# Fitting a helical minibinder to a Bacteroides DUF4248 protein

How does a binder cover greasy side chains without stranding the charges beside them? That was the problem posed by a DUF4248 domain-containing protein from an uncultured Bacteroides species, whose site mixes methionine, isoleucine and proline with lysines and exposed backbone. All structures and binding outcomes here were computed, not measured.

Target sequence: MIQEKETKKYPYMGCYLFTKVAAMYFSTYTRADVCKRCFIEKIEEDKELYEKLKATEFTVTNKYVTPKQMSLIIEYWGIPYGI

Starting minibinder: SKLNERMDQLADLSQEYIKLNEAIKKHPDHPYAKEGRELLKKARKQIRKIFSIMHEAAKREEITEKEEERIEKYYKIAKRLIEKVKKVLKKILQ

The predicted pose of the binder on its target:
């Protein structure tokens, strides 16, 4: 075979549940609604991150966080604090 | 799809790690606590490798077959370690 070796690629379409992302970052709280509220507050306080998220059609009422949105959150906050 | 399942699995595994780590910390002087901490340290390394691969793949909005194989390998190792921590914690709490 003369062709170059090729690595198969797939679209990365998976999404995160908003409440699970909140729970990962604010794991010290036992209630999901408290985790979610803290998550929203911290996003809104981080002006640069929030503006970049809004450019990806993010809203604080979305049920899902897209891979691109999650990548932005990790870029600014790192891997969730408890890890 | 399978990608959605993998992301949910990572979130669940991460939450399990966090809860077990906090639980082991509550018993710092117990004879089995050191074993628990060492197992958690190893599990953490696997989980962080998964986050790294998924973070870079998310930026490209593409994942390779090789990357998927590595994620599955690290997930299985981390899950096995987490199950061992659960057994250690059970012994601590008896």
């Amino acid at each position: 075979m003369i062709q170059e070796k090729e690595t198969k690629k797939y679209p990365y379409m998976g999404c995160y549940l908003f409440t699970k992302v909140a729970a990962m970052y604010f794991s010290t709280y036992t209630r999901a609604d408290v985790c979610k509220r803290c998550f929203i507050e911290k996003i809104e306080e981080d002006k640069e991150l929030y503006e970049k998220l809004k450019a990806t059609e993010f809203t604080v009422t979305n049920k899902y966080v897209t891979p691109k949105q999650m990548s932005l959150i990790i870029e600014y906050w790192g891997i969730p604090y408890g890890i | 799809s399978k990608l959605n399942e993998r992301m949910d699995q990572l979130a669940d595994l991460s939450q399990e790690y966090i809860k077990l780590n906090e639980a082991i910390k509550k018993h710092p002087d117990h004879p089995y606590a050191k074993e628990g901490r060492e197992l958690l340290k190893k599990a953490r390394k696997q989980i962080r490798k998964i986050f790294s691969i998924m973070h870079e793949a998310a930026k490209r909005e593409e994942i390779t077959e090789k990357e998927e194989e590595r994620i599955e390998k690290y997930y299985k190792i981390a899950k096995r370690l987490i199950e061992k921590v659960k057994k250690v914690l059970k012994k601590i709490l008896q």

The 94-residue binder faced the target mainly with its first two helices and the loop after them. Each mutant was built from, and compared with, the best binder so far, called the working design.

## 1. R44E

In binder helix 2, R44 lay against the target's last residue, I83, and hydrogen-bonded to its backbone. Given R44E, the binder was predicted to bind worse, and no reliable pose emerged. Glutamate cannot donate a hydrogen bond as arginine does, and the chain's terminal carboxylate may have repelled it.

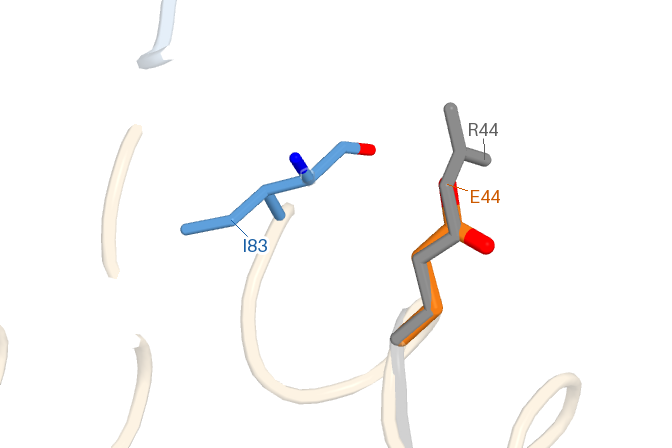
R44E overlaid on the earlier pose near target I83, with the old side chain gray, the new one orange and target residues blue. Throughout, dashed lines are the polar contacts of just the one model drawn; the text follows the consensus of the predictions, so the two can differ.

## 2. D8E, A58G and K79E

Binder D8, in helix 1, grazed target K20. A58, in helix 2, rested on target Y12 and P67, while K79, in helix 3, had no lasting contact. The triple mutant showed a large gain in predicted affinity and became the working design.

E8 now reached target L17, G58 only brushed the surface, and E79 stayed uninvolved. Binder S14 also met target M24, while binder K59 and E61 engaged target K68. Losing a methyl at 58 may have let the helix end settle closer, but no substitution can be credited individually.

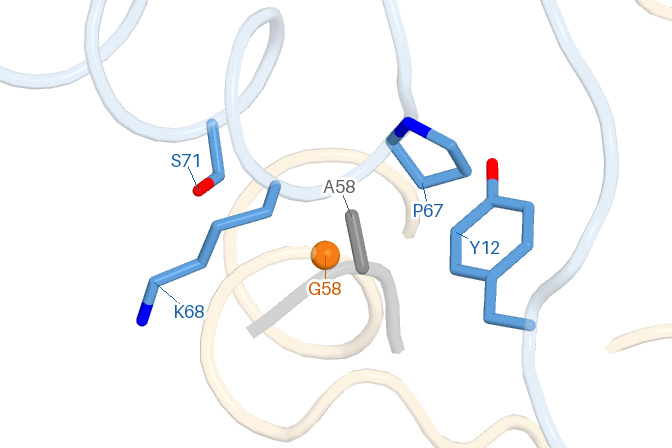
A58G with target Y12, P67, K68 and S71.

## 3. D12L

Binder D12, in helix 1, formed a salt bridge with target K20. Predicted affinity after D12L fell sharply. Leucine still touched the lysine but could not pair with its charge, which probably explains the cost. Binder F51 also lost target I83.

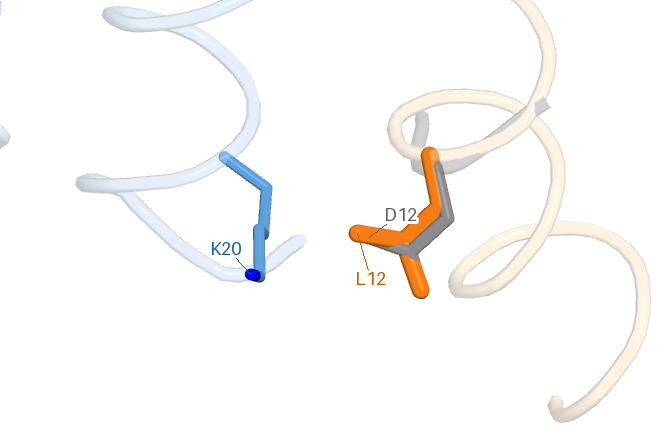
D12L beside target K20.

## 4. F51L

From helix 2, binder F51 nestled among target M24, I79, P80 and I83. With F51L, the binder was expected to bind far worse. Leucine kept only M24 and I79, and binder S14 came off M24. Binder H55 gained a hydrogen bond to the backbone of target S71, but the smaller side chain at 51 apparently left too much of the hydrophobic patch uncovered.

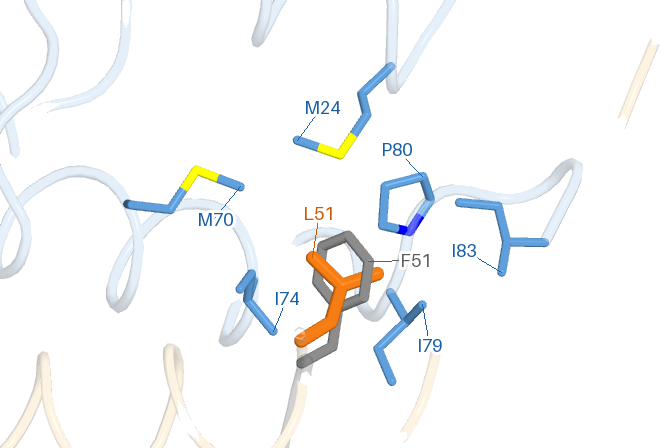
F51L among target M24, M70, I74, I79, P80 and I83.

## 5. K59E

Binder K59, at the end of helix 2, used its backbone to hydrogen-bond to target K68. K59E scored as a large loss in predicted affinity, with no dependable pose. A backbone bond does not require lysine, so the new negative charge is the likelier culprit, perhaps because target E75 lay in the vicinity.

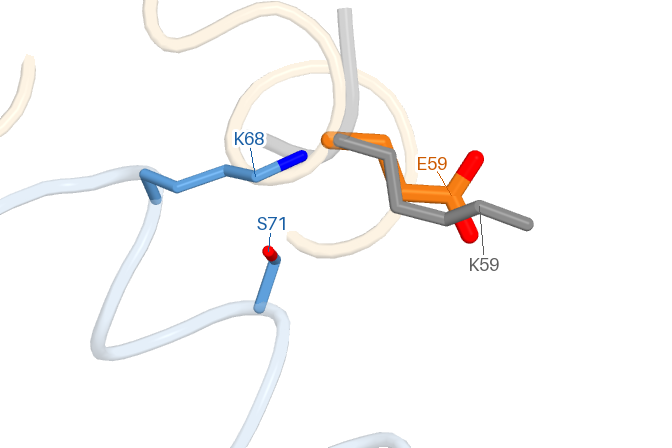
K59E overlaid on the earlier pose, with target K68 and S71.

## 6. A11V

Binder A11, in helix 1, sat against target K20 and M24. Predicted affinity after A11V was essentially unchanged, and alanine stayed. Valine touched the same two residues while binder E8 lost target L17, so the extra bulk seemed to bring no net benefit in this pose.

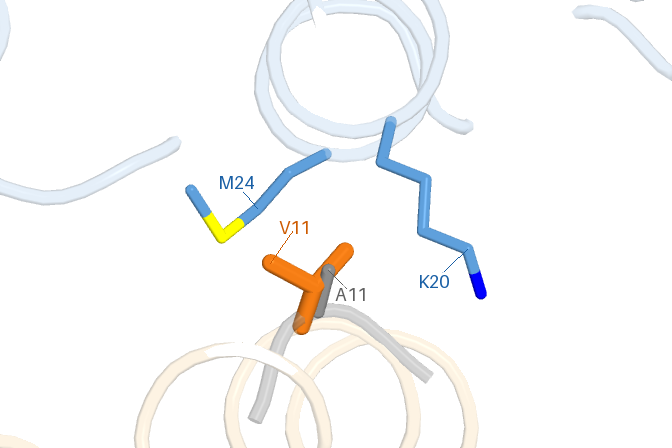
A11V beside target K20 and M24.

## 7. E61K

In the loop after helix 2, binder E61 shared a backbone-to-backbone hydrogen bond with target Y12 and leaned on target K68. Given E61K, the binder was predicted to bind much more weakly, and its placement became uncertain. Putting one lysine beside another plausibly turned attraction into repulsion.

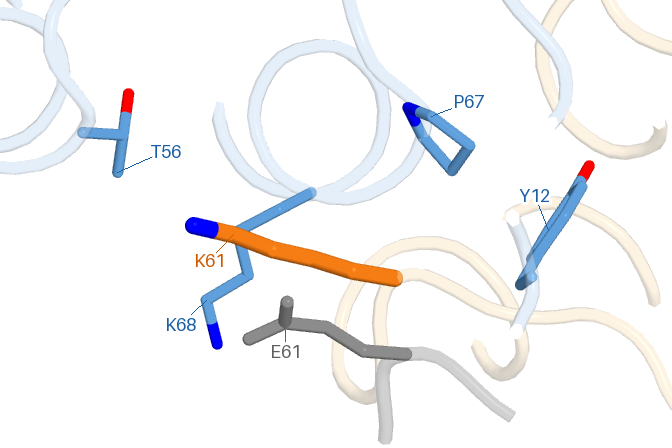
E61K overlaid on the earlier pose, with target Y12, T56, P67 and K68.

## 8. K59Q

This mutant returned to binder K59 and its backbone bond to target K68. K59Q showed no real change in computed affinity and was not adopted. The bond survived, although binder F51 lost target I83. Together with K59E, this suggested that position 59 could do without a positive charge but tolerated a negative one poorly.

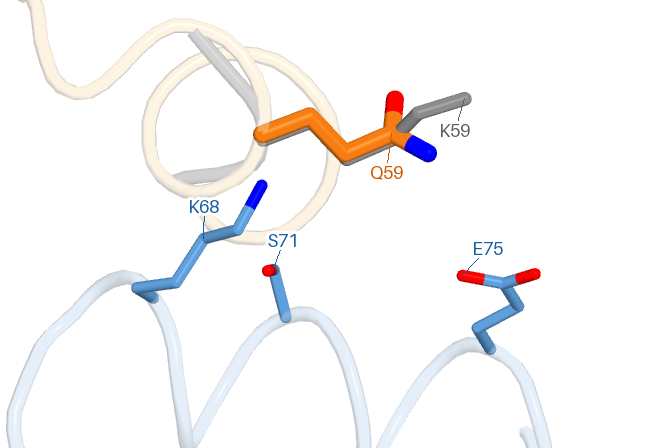
K59Q with target K68, S71 and E75.

## 9. M7N

Binder M7, in helix 1, rested on target Y16. Modelled affinity after M7N dropped steeply. Asparagine touched target C15 and Y16 and hydrogen-bonded to the backbone of G14 and C15. However, the binder shifted: its L3 and E61 lost target Y12, and its S14 lost target M24. The new polar bonds probably could not repay the lost packing.

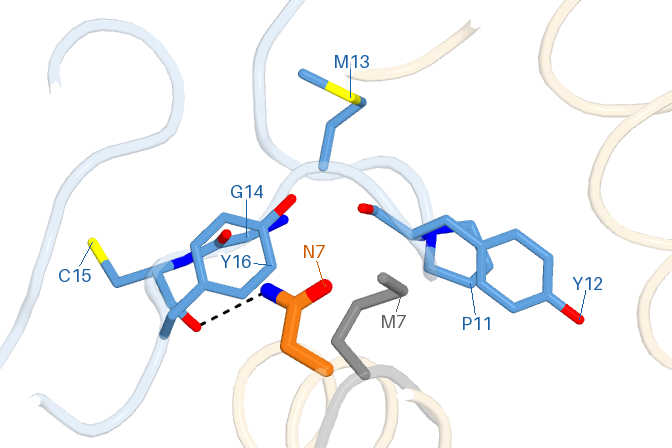
M7N beside the target stretch from P11 to Y16.

## 10. S14A

Binder S14, in helix 1, touched target M24. With S14A, the binder was expected to bind better, and this became the working design. Alanine kept the M24 contact, while binder T64 lost target K9. The contacts alone do not explain the gain, but alanine favors helices and may suit a methionine neighbor better than a hydroxyl does.

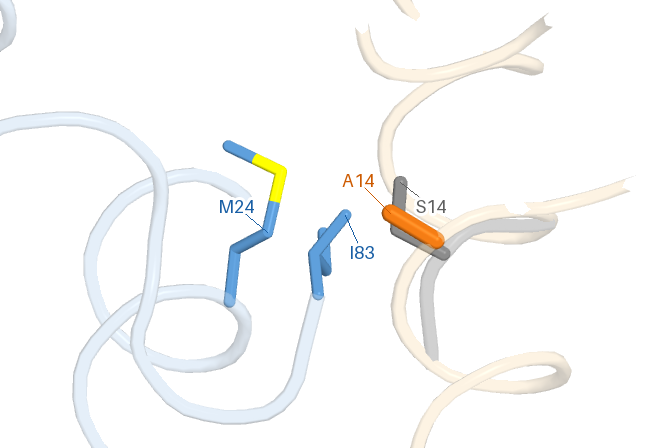
S14A with target M24 and I83.

## 11. E61K with alanine at 14

In the updated design, binder E61 still bonded to the backbone of target Y12 and touched target K68. E61K again scored as a large loss in predicted affinity, without a trustworthy pose. Alanine at 14 evidently could not offset the presumed charge clash.

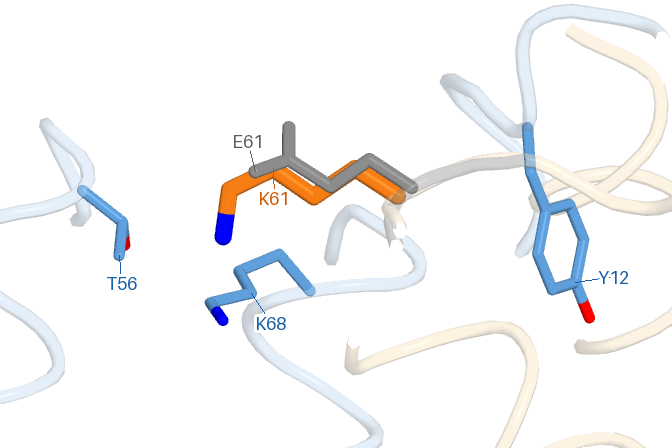
E61K overlaid on the earlier pose, with target Y12, T56 and K68.

## 12. N4E, A14S and E61K

In helix 1, binder N4 skimmed target G14 and C15, and A14 touched target M24. In the loop, binder E61 held target Y12 and K68. Predicted affinity after all three substitutions was greatly reduced, and no convincing pose was found. E61K had done as much alone and A14S reversed an earlier gain, so little can be inferred about N4E.

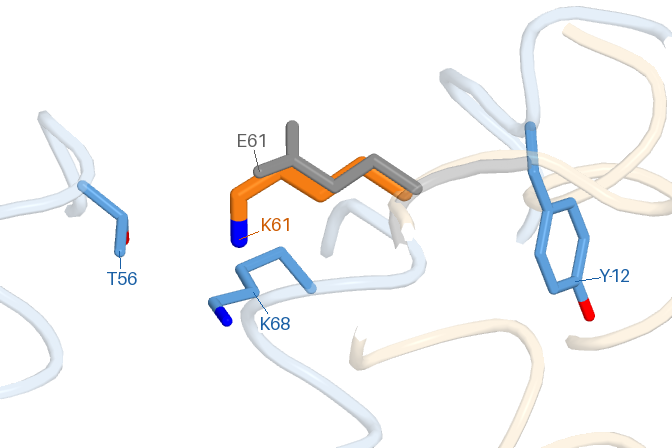
E61K from the triple mutant overlaid on the earlier pose, with target Y12, T56 and K68.

## 13. R44Y

Binder R44 still packed against target I83 and bonded to its backbone. Given R44Y, the binder was predicted to bind far worse. Tyrosine touched target Y81 and I83 but made no such bond. Binder Y17 and I18 picked up target Y81, while I18 lost target G82 and both I18 and I47 lost I83. As with R44E, the result suggested that arginine helped anchor the target's tail.

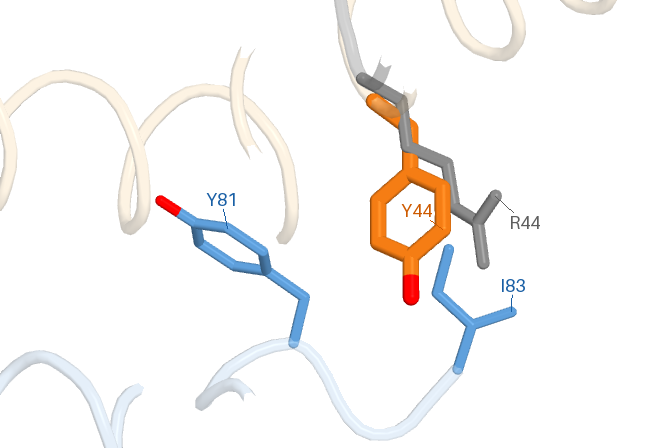
R44Y beside target Y81 and I83.

## 14. A11Y, D12E and I18Q

Along binder helix 1, A11 touched target K20, D12 formed a salt bridge with it, and I18 lay against target S27, G82 and I83. This mutant showed a loss in computed affinity and was set aside.

Y11 spread over target Y16, K20 and M24, but E12 held no steady contact despite keeping its charge. Q18 traded its old partners for target Y81, and binder A14 and Q15 also switched to Y81. The missing salt bridge or the altered packing could be responsible, but the effects cannot be separated.

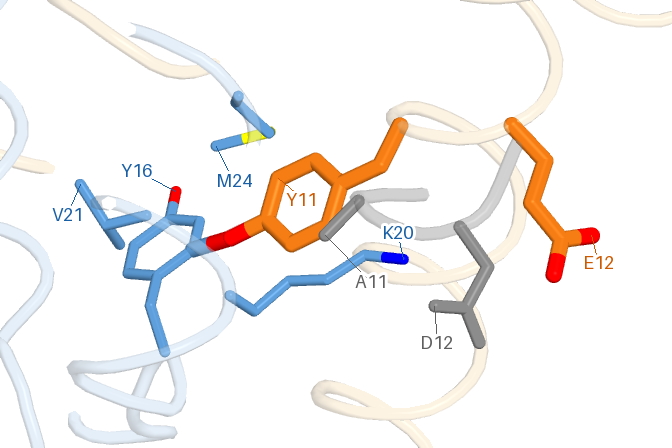
A11Y and D12E with target Y16, K20, V21 and M24.

## 15. F51Y

Binder F51 now contacted target M24, I74, I79, P80 and I83. Predicted affinity after F51Y was much lower. Tyrosine kept all but I74, while binder A14 lost target M24 and binder Q15 lost target A23. The added hydroxyl probably fitted poorly in these nonpolar surroundings. Since leucine also fared badly, both size and hydrophobicity seemed to matter.

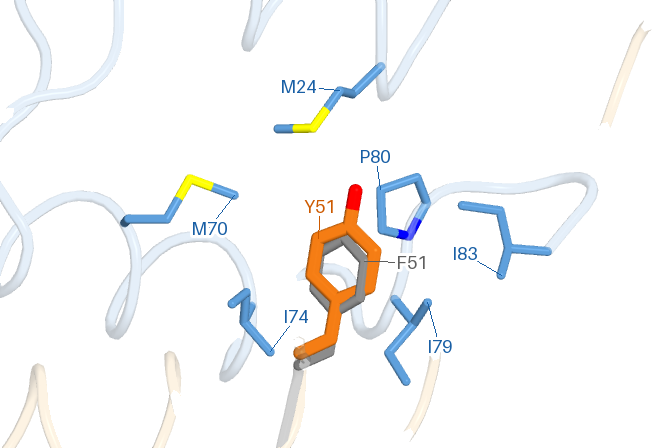
F51Y among target M24, M70, I74, I79, P80 and I83.

## 16. A11V with alanine at 14

Binder A11 touched only target K20 at this stage. With A11V, the binder was expected to bind better, and the substitution was kept.

Valine reached target L17, K20, V21 and M24 as the pose shifted. Binder L3 and N4 met target P67, and M7 moved from target Y16 to T66, while binder A57 lost target Y12 and F51 lost I74. The same substitution had been neutral with serine at 14, so alanine one helical turn away may have allowed valine a snugger fit.

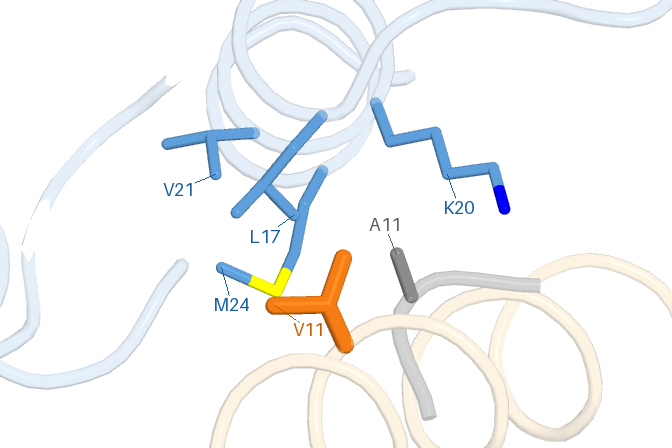
A11V among target L17, K20, V21 and M24.

## What this target wants from a binder

The best design carried D8E, A11V, S14A, A58G and K79E. It had a confidently modelled interface and was predicted to bind far better than the starting binder.

Final sequence: SKLNERMEQLVDLAQEYIKLNEAIKKHPDHPYAKEGRELLKKARKQIRKIFSIMHEAGKREEITEKEEERIEKYYKIAERLIEKVKKVLKKILQ

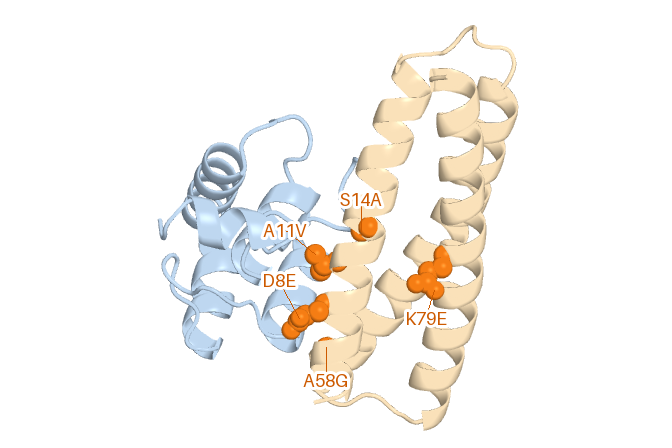
The final complex, with the target pale blue, the binder pale orange and side chains that differ from the start shown as orange spheres.

The predictions favor a nonpolar center around target M24. Binder position 51 did best with phenylalanine, which also covered target I79, P80 and I83. Position 14 preferred alanine to serine, and with that alanine present, position 11 preferred valine. Methionine at 7 ended up against target T66, P67 and M70. E8, G58 and E79 were supported only as a group.

Around that center, the predictions favor specific polar partners: binder D12 for target K20, binder R44 for the backbone of target I83, and binder E61 beside target K68. Position 59 accepted lysine or glutamine.

They argue against reversing the charge at 44, 59 or 61, replacing D12 or R44 with an uncharged, bulky residue, putting asparagine at 7, and making F51 either smaller or more polar.